A loop leucine, flanked by aspartates and lying beside a helix of mixed acidic and hydrophobic residues, distinguished the site on the target, an acyl carrier protein from Bacteroidota. A nanobody against this site was modified in rounds, each applied to the current lead. All structures and effects came from computation and interface scoring, and none was measured experimentally.

Target sequence: MERNELLNEFKTRLRPYVTDKEVLEDFDEQTHLTNDLHINSAHVIDVVLDVENAFDILIDDASFEKITTVGSCIDLIIEKTAEKLQ

Starting nanobody: QVQLAESGGGLVQPGGSLRLSCSASGGSTILRGMGWYRQAPGKQRELVASIDSRADGRTNYADSVKGRFTISRDNVEKRVYLEMNNLKPEDTAVYYCNAERLRGDYWGQGTQVTVSS

Computed backbone of the complex, before any changes:
């Protein structure tokens, strides 16, 4: 799956947790989940579980610190997808 | 790997109460939920109660225990509890702690609950 396709799929998984849907239209890899999209920190676990389901990957506690920007989340999805082959 | 340890089982008279505790340790995988299953001799293991890890903390109960059992969790210590009230002889079983992942579950070794006069 191309990086742009991953970005669009991830955007779909974030949408339920974003109150102002217009901020998703200016969404890029530097966009912060909490600072820019205003996702409530209590819902970060919900995002992680939705991503695990959507991409069929396992995310560990150590990876939690990487859930900051859209770009870092895409990098994490790519990393965990590659780990399934090992 | 996540390791689960149960405690709080024992012998109690009908109408009595027990509180089971389960702690999760080890591993770094995010858990989707925790819960309790039970198995009586000669029967299949059945769900008793579960609570998910999502913000809403949804619970699910077997019909046979609704109104008598309450599941709760301690988010800080990765621990789940089962408060069992108005216990009946039919509740006699080995109770197993369960922790759910995307693929596969973790199970405790079980704690015996016996409800008898």
């Amino acid at each position: 799956m191309e990086r742009n396709e991953l970005l669009n799929e991830f955007k779909t998984r974030l949408r339920p947790y974003v109150t102002d849907k217009e901020v998703l239209e200016d969404f890029d890899e530097q966009t912060h989940l909490t600072n820019d999209l205003h996702i409530n920190s209590a819902h970060v676990i919900d995002v992680v579980l939705d991503v695990e389901n959507a991409f069929d990957i396992l995310i560990d506690d150590a990876s939690f610190e990487k859930i900051t920007t859209v770009g870092s989340c895409i990098d994490l999805i790519i990393e965990k997808t590659a780990e399934k082959l090992q | 790997q996540v390791q689960l340890a149960e405690s709080g089982g024992g012998l109690v008279q009908p109408g009595g109460s027990l509180r089971l505790s389960c702690s999760a340790s080890g591993g770094s995988t995010i858990l989707r939920g925790m819960g309790w299953y039970r198995q009586a001799p000669g029967k299949q293991r059945e769900l008793v109660a579960s609570i998910d890890s999502r913000a809403d903390g949804r619970t699910n109960y077997a019909d046979s225990v609704k109104g008598r059992f309450t599941i709760s969790r301690d988010n800080v210590e990765k621990r789940v509890y089962l408060e069992m009230n108005n216990l009946k002889p039919e509740d006699t079983a080995v109770y197993y702690c369960n922790a759910e992942r995307l693929r596969g579950d973790y199970w405790g070794q079980g704690t015996q609950v016996t409800v008898s006069s």

Residues were numbered sequentially along each chain, without an antibody numbering scheme. In the starting model, CDR1 lay along target residues Ile59 to Asp61, CDR2 met the helix bearing Asp46, Leu49 and Asp50, and CDR3 covered Asp56 and the loop leucine, Leu58. The binder's framework Lys78 formed a salt bridge with target Asp61.

Round 1 changed binder arginine 103 to leucine. This CDR3 arginine formed a salt bridge and a backbone-directed hydrogen bond with target Asp56, but lay near the like charge of target Lys84. The predicted effect was negative. The variant could not be placed reliably, possibly because a hydrocarbon side chain offered the aspartate no polar partner.

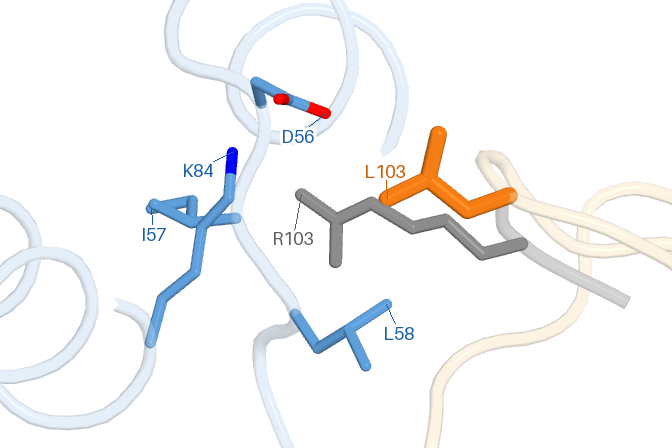
Arginine 103 to leucine beside target Asp56 and Lys84, with the old side chain gray, the new one orange and target residues blue. Each close-up shows one of several predicted models, with close polar atoms joined by dashes; the discussion ignores those that don't recur across predictions.

Round 2 combined serine 28 to glycine with arginine 103 to histidine. The CDR1 serine shared a main-chain hydrogen bond with target Asp61, while the arginine paired with target Asp56. The variant was a better predicted binder and became the current lead. Gly28 kept the main-chain bond, and His103 hydrogen-bonded to Asp56. A largely neutral histidine may have relieved repulsion from target Lys84, although neither substitution was tested alone.

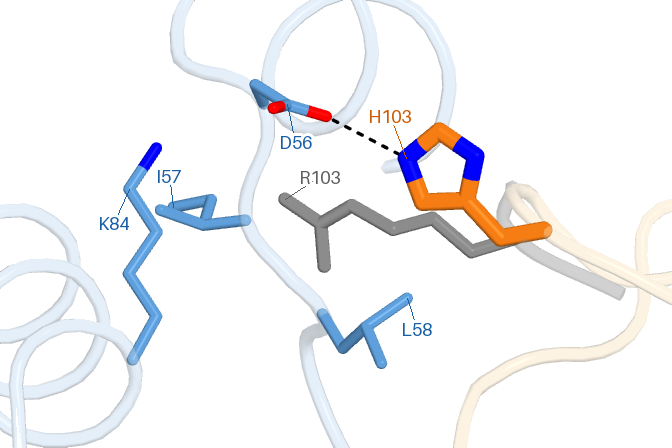
Arginine 103 to histidine, with target Asp56, Leu58 and Lys84.

Round 3 changed glycine 28 to leucine and arginine 54 to tyrosine. The glycine bonded to the backbone of target Asp61, and the CDR2 arginine rested against target Asp46 and Leu49 while pairing with Asp50. The pair was predicted to impair binding. No dependable pose emerged; loss of a positive charge facing the acidic helix was a plausible cause, but the bulkier residue at 28 could also have contributed.

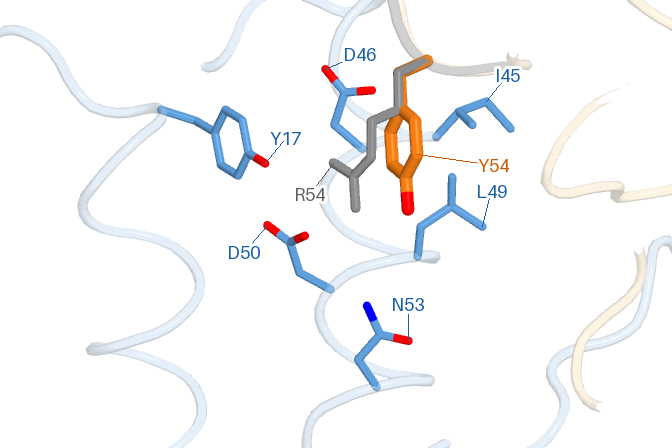
Arginine 54 to tyrosine, overlaid on the earlier pose, with target Asp46, Leu49 and Asp50.

Round 4 introduced alanine 55 to lysine and leucine 102 to alanine. The CDR2 alanine lay against target Ala42 and His43, its backbone bonded to Asp46, and the CDR3 leucine covered target Asp56 and Leu58. The modelled interface deteriorated sharply, leaving the nanobody's position uncertain. Crowding at the helix, lost packing at the loop, or both may have been responsible.

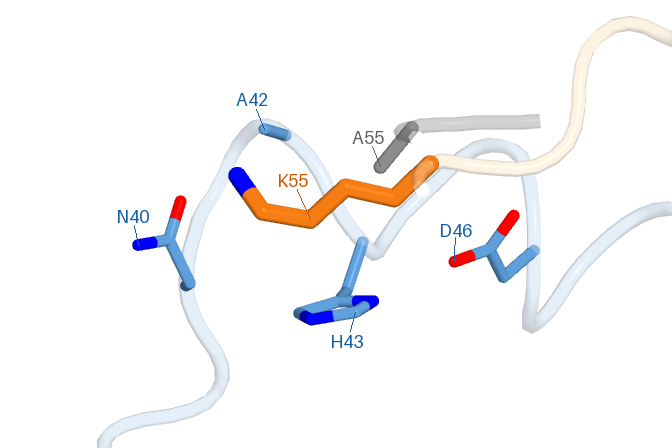
Alanine 55 to lysine, with target Ala42, His43 and Asp46.

Round 5 paired leucine 31 to valine with arginine 54 to leucine. The CDR1 leucine only grazed target Leu49, whereas the arginine supplied packing on the helix and the salt bridge to target Asp50. This was a far poorer predicted binder, without a reliable pose. Leucine could not reproduce the ionic contact, making position 54 the likelier source of the loss.

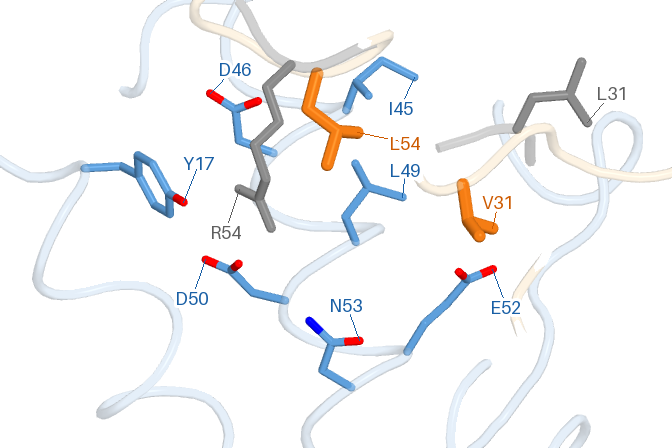
Arginine 54 to leucine and leucine 31 to valine, overlaid on the earlier pose, with target Asp46, Leu49 and Asp50.

Round 6 again changed leucine 31 to valine, near target Leu49, this time with leucine 102 to histidine, over target Asp56 and Leu58. The predicted effect was neutral, and the current lead was retained. Val31 remained marginal. His102 kept the leucine's packing partners and added hydrogen bonds to target Asn53, Asp56 and the Glu52 backbone. Binder Ile30 reached target Phe64, but binder Arg32 lost its salt bridge to Glu52, so gains and losses may have cancelled. The apparent tolerance of valine also pointed to position 54 as the problem in round 5.

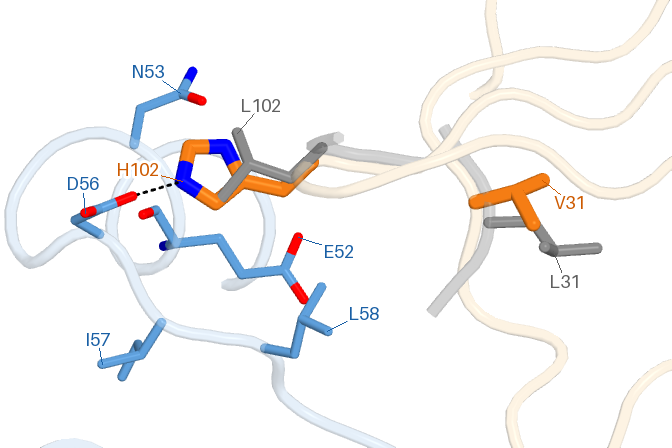
Leucine 102 to histidine and leucine 31 to valine, with target Glu52, Asn53, Asp56 and Leu58.

Round 7 tested alanine 55 to arginine alone, replacing the small residue beside target Ala42, His43 and Asp46. The predicted effect was strongly negative, and no pose could be assigned with confidence. Despite the nearby aspartate, this position apparently did not accommodate a long cationic side chain, consistent with the lysine variant.

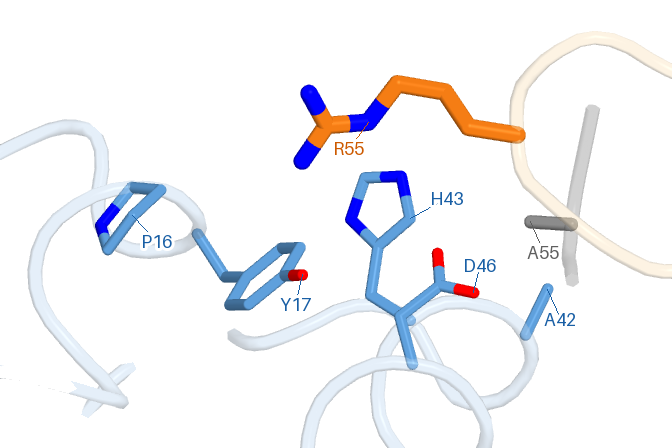
Alanine 55 to arginine, with target Tyr17, Ala42, His43 and Asp46.

Round 8 changed threonine 29 to glycine, serine 53 to arginine and alanine 55 to serine. On the target, the threonine contacted Leu58, the serine brushed Ile45, and the alanine met Ala42, His43 and Asp46. The variant was superior by the score and was carried forward.

Binder Arg53 packed against target Ile45 and formed a salt bridge with Asp61, while binder Ser55 added a side-chain hydrogen bond to target Asp46 at little cost in bulk. Gly29 made only light contacts, and binder Ile30 gained target Leu49 and Phe64, although binder Gly28 lost its main-chain bond. The new contacts plausibly suited the acidic and hydrophobic surface, but no single substitution could be credited.

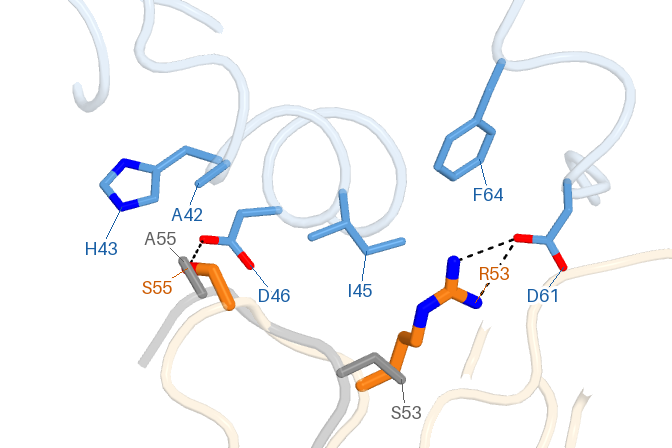
Alanine 55 to serine and serine 53 to arginine, with target His43, Ile45, Asp46 and Asp61.

Round 9 comprised glycine 29 to aspartate, arginine 53 to histidine and leucine 102 to isoleucine. The glycine skimmed the target loop, the arginine engaged target Ile45 and Asp61, and the leucine lay across target Glu52, Asn53, Asp56 and Leu58. The modelled interface deteriorated. Asp29 contacted Leu58, His53 lacked the salt bridge, and Ile102 retained only Glu52 and Leu58. Binder Ile30 exchanged target Ile45, Leu49 and Phe64 for Ile59 and Asp60. Adding a negative charge while removing a positive one was probably unfavorable against this acidic site.

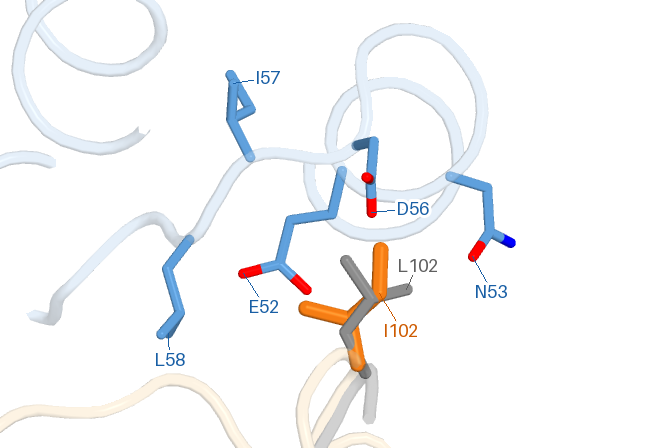
Leucine 102 to isoleucine, with target Glu52, Asn53, Asp56 and Leu58.

Round 10 changed arginine 53 to threonine, arginine 54 to tyrosine and arginine 101 to methionine. Arg53 paired with target Asp61, Arg54 paired with target Asp46 and Asp50, and Arg101 lightly touched target Leu58. The combination was predicted to impair binding greatly and yielded no trustworthy pose. Removal of these cations presumably eroded charge complementarity, though their individual shares were unresolved.

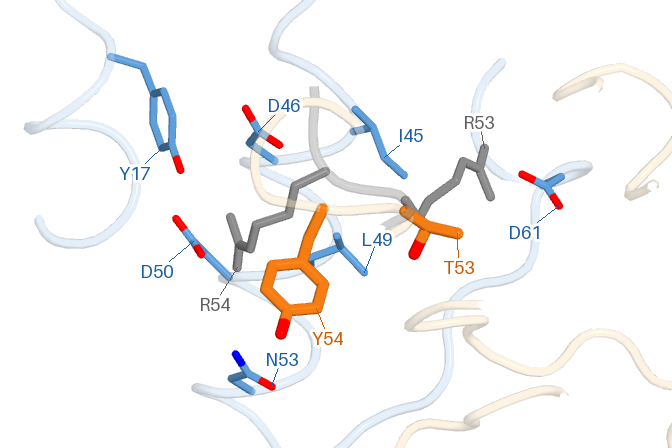
Arginine 54 to tyrosine and arginine 53 to threonine, overlaid on the earlier pose, with target Asp46, Asp50 and Asp61.

Round 11 combined isoleucine 30 to valine, arginine 53 to tyrosine and serine 55 to tyrosine. The CDR1 isoleucine sat among target Ile45, Val48, Leu49, Glu52 and Phe64; the arginine paired with target Asp61, and the serine bonded to target Asp46. The variant was far inferior by the score, and its placement was uncertain. Reduced hydrophobic contact, a missing salt bridge and a bulky ring at 55 were all possible causes.

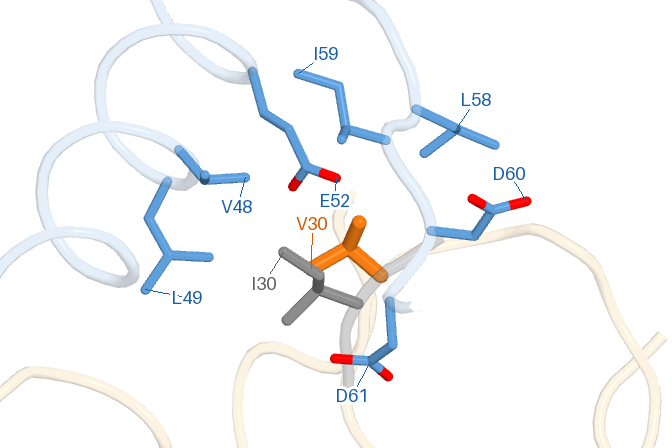
Isoleucine 30 to valine, overlaid on the earlier pose, with target Val48, Leu49 and Ile59.

Round 12 made one substitution, glycine 29 to leucine, where the binder lightly touched target Glu52 and Leu58 to Asp60. The result was a much poorer predicted binder. Leu29 packed against Leu58 and binder Arg54 gained a hydrogen bond to target Tyr17. However, binder Ile30 lost target Val48 and Leu49, and binder Arg53 lost its salt bridge to target Asp61. The added side chain may have shifted its neighbors in this sequence background.

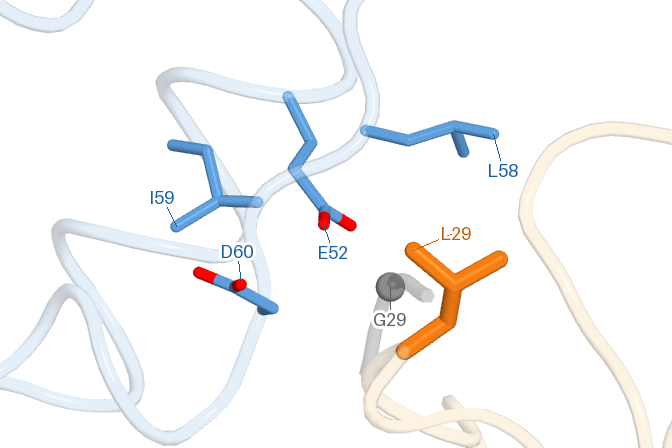
Glycine 29 to leucine, with target Glu52, Leu58, Ile59 and Asp60.

Round 13 changed glycine 28 to arginine, glycine 29 to alanine and serine 55 to glutamine. Both glycines made glancing contact around target Asp60, and the serine engaged target His43 and Asp46. The predicted effect was strongly negative, with no well-defined pose. Glutamine fitted the pattern of larger residues faring poorly at 55, although replacing the flexible glycines could also have mattered.

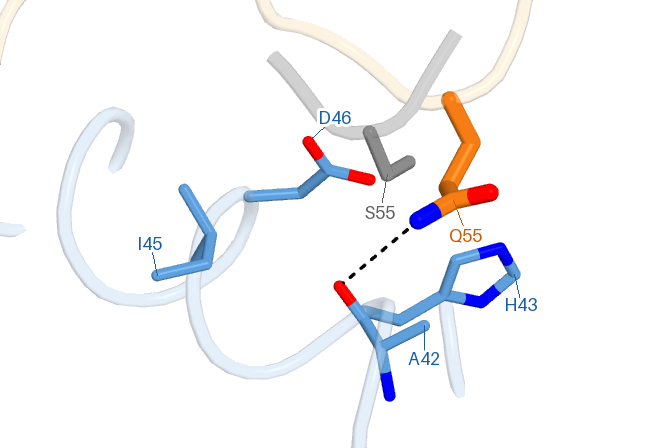
Serine 55 to glutamine, with target Ala42, His43 and Asp46.

Round 14 repeated glycine 29 to leucine, together with aspartate 52 to threonine and glycine 104 to alanine. Gly29 skimmed the target loop, whereas binder Asp52 in CDR2 and Gly104 in CDR3 had no persistent target contact. The modelled interface improved, and this variant became the current lead.

Leu29 packed against target Leu58 and Asp60. Binder Gly28 regained its bond to target Asp61 and binder Arg54 reached target Tyr17, although the Arg53 salt bridge was again lost. Because the leucine alone had fared so poorly, one or both accompanying substitutions evidently changed the outcome, yet neither made steady contact. Altered loop shape or reduced negative charge were possible explanations.

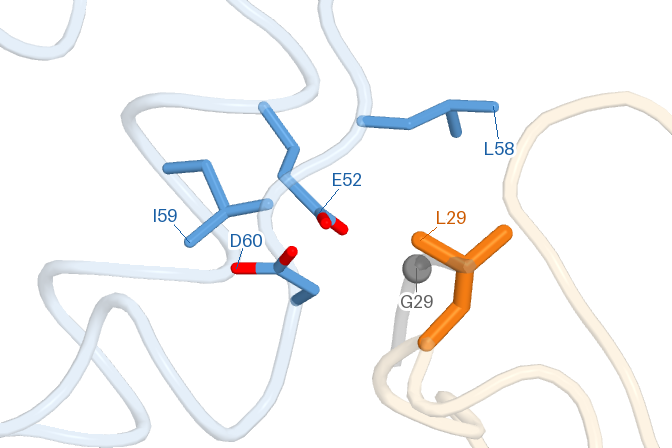
Glycine 29 to leucine beside target Glu52 and Leu58 to Asp60.

Round 15 changed leucine 29 to arginine and isoleucine 30 to threonine. The leucine rested on target Leu58 and Asp60, and the isoleucine on target Ile45 and Ile59. The variant was inferior by the score. Arg29 contacted target Asp61 and Phe64 without forming a salt bridge, Thr30 made only faint contacts, and binder Arg54 lost its packing on target Leu49. A smaller, polar residue at 30 was probably a poor match for the hydrophobic patch, though its effect was not isolated.

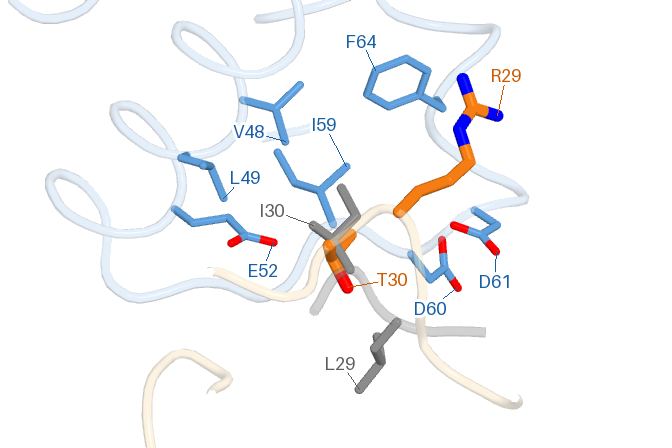
Isoleucine 30 to threonine and leucine 29 to arginine, with target Leu49, Ile59, Asp61 and Phe64.

Round 16 paired serine 55 to tyrosine with histidine 103 to tyrosine. The original side chains hydrogen-bonded to target Asp46 and Asp56, respectively. The substitutions were predicted to impair binding severely. Tyr103 preserved the bond to Asp56. Tyr55 lay against target Ala42 and His43 but kept only the backbone bond to Asp46, and binder Arg54 lost target Tyr17. These changes suggested position 55 as the likelier cause.

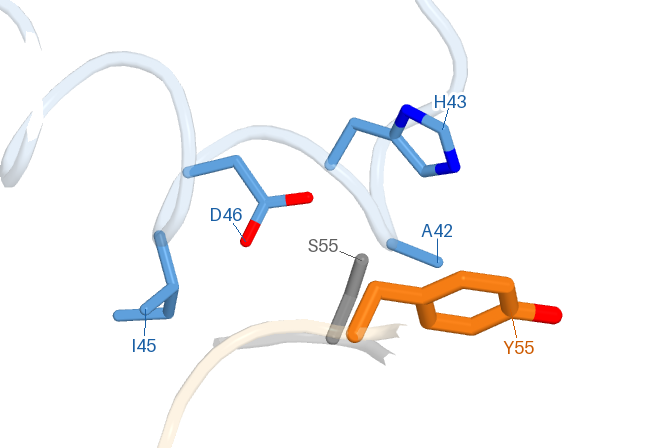
Serine 55 to tyrosine, with target Ala42, His43 and Asp46.

Round 17 changed leucine 31 to phenylalanine, at a CDR1 position that by then had no persistent target contact. The predicted effect was positive, and the substitution was kept. Phe31 made no steady contact either. Binder Arg32 regained a hydrogen bond to the backbone of target Leu49, and binder Ile30 exchanged target Ile45 for Asp60. The ring may have helped position its neighbors, but the contacts gave no direct explanation.

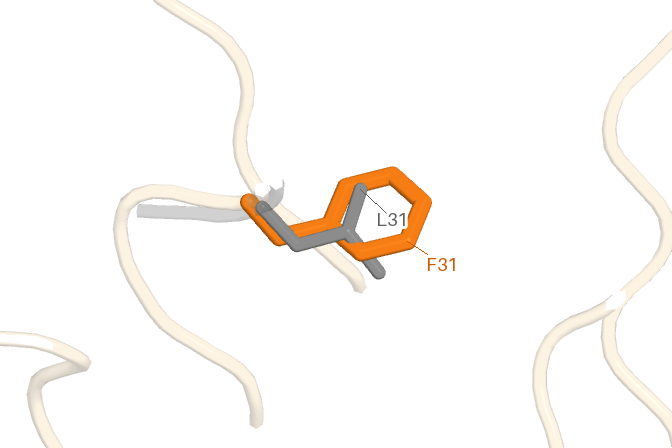
Leucine 31 to phenylalanine, with no target residue close enough to be drawn.

Round 18 combined leucine 29 to arginine, serine 55 to tyrosine and leucine 102 to phenylalanine. In the current lead, Leu29 grazed target Asp61, Ser55 engaged target His43 and Asp46, and Leu102 lay against target Asp56. The modelled interface deteriorated greatly, and no reliable pose was obtained. The result agreed with every other bulky replacement at 55, although the accompanying substitutions could not be excluded as causes.

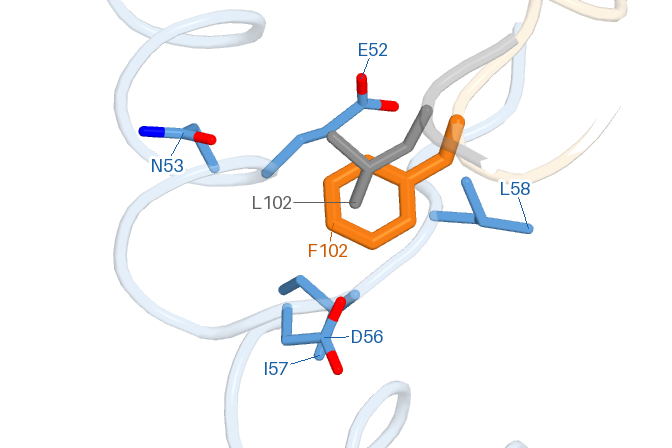
Leucine 102 to phenylalanine, overlaid on the earlier pose, with target Glu52, Asp56 and Leu58.

The best design overall came from round 17. It was a far better predicted binder than the starting nanobody, and its interface was modelled with confidence. It differed from the start in carrying Gly28, Leu29, Phe31, Thr52, Arg53, Ser55, His103 and Ala104.

Final nanobody: QVQLAESGGGLVQPGGSLRLSCSASGGGLIFRGMGWYRQAPGKQRELVASITRRSDGRTNYADSVKGRFTISRDNVEKRVYLEMNNLKPEDTAVYYCNAERLHADYWGQGTQVTVSS

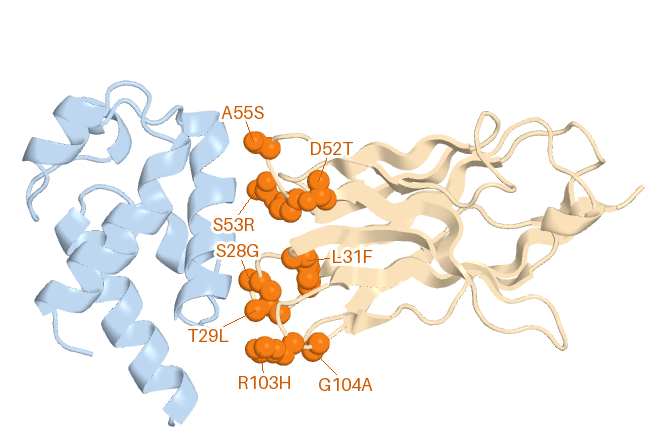
The whole final complex, with the target pale blue, the binder pale orange and side chains that differ from the start shown as orange spheres.

Overall, the predictions favored a binder that met the target's carboxylates with cations and hydrogen-bond donors while covering the hydrophobic residues between them. At the helix, they favored arginine at 54, against target Tyr17, Asp46, Leu49 and Asp50, and a small residue at 55, where serine could bond to Asp46. Binder Arg32 and Lys78 paired with target Glu52 and Asp61, respectively, and binder Arg53 covered target Ile45. Along the loop, the favored design had a main-chain bond from position 28 to target Asp61, a hydrophobic isoleucine at 30 against target Ile59 and Phe64, packing from positions 101 and 102 on target Leu58 and Asp56, and a hydrogen-bonding residue at 103. Phenylalanine at 31 appeared to help indirectly, and leucine at 29 was favored only in the company of Thr52 and Ala104.

The predictions most consistently disfavored long or aromatic side chains at 55. They also disfavored leucine at 103 and, on the evidence of combined substitutions only, replacing Arg53 or Arg54, shrinking Ile30 or truncating Leu102.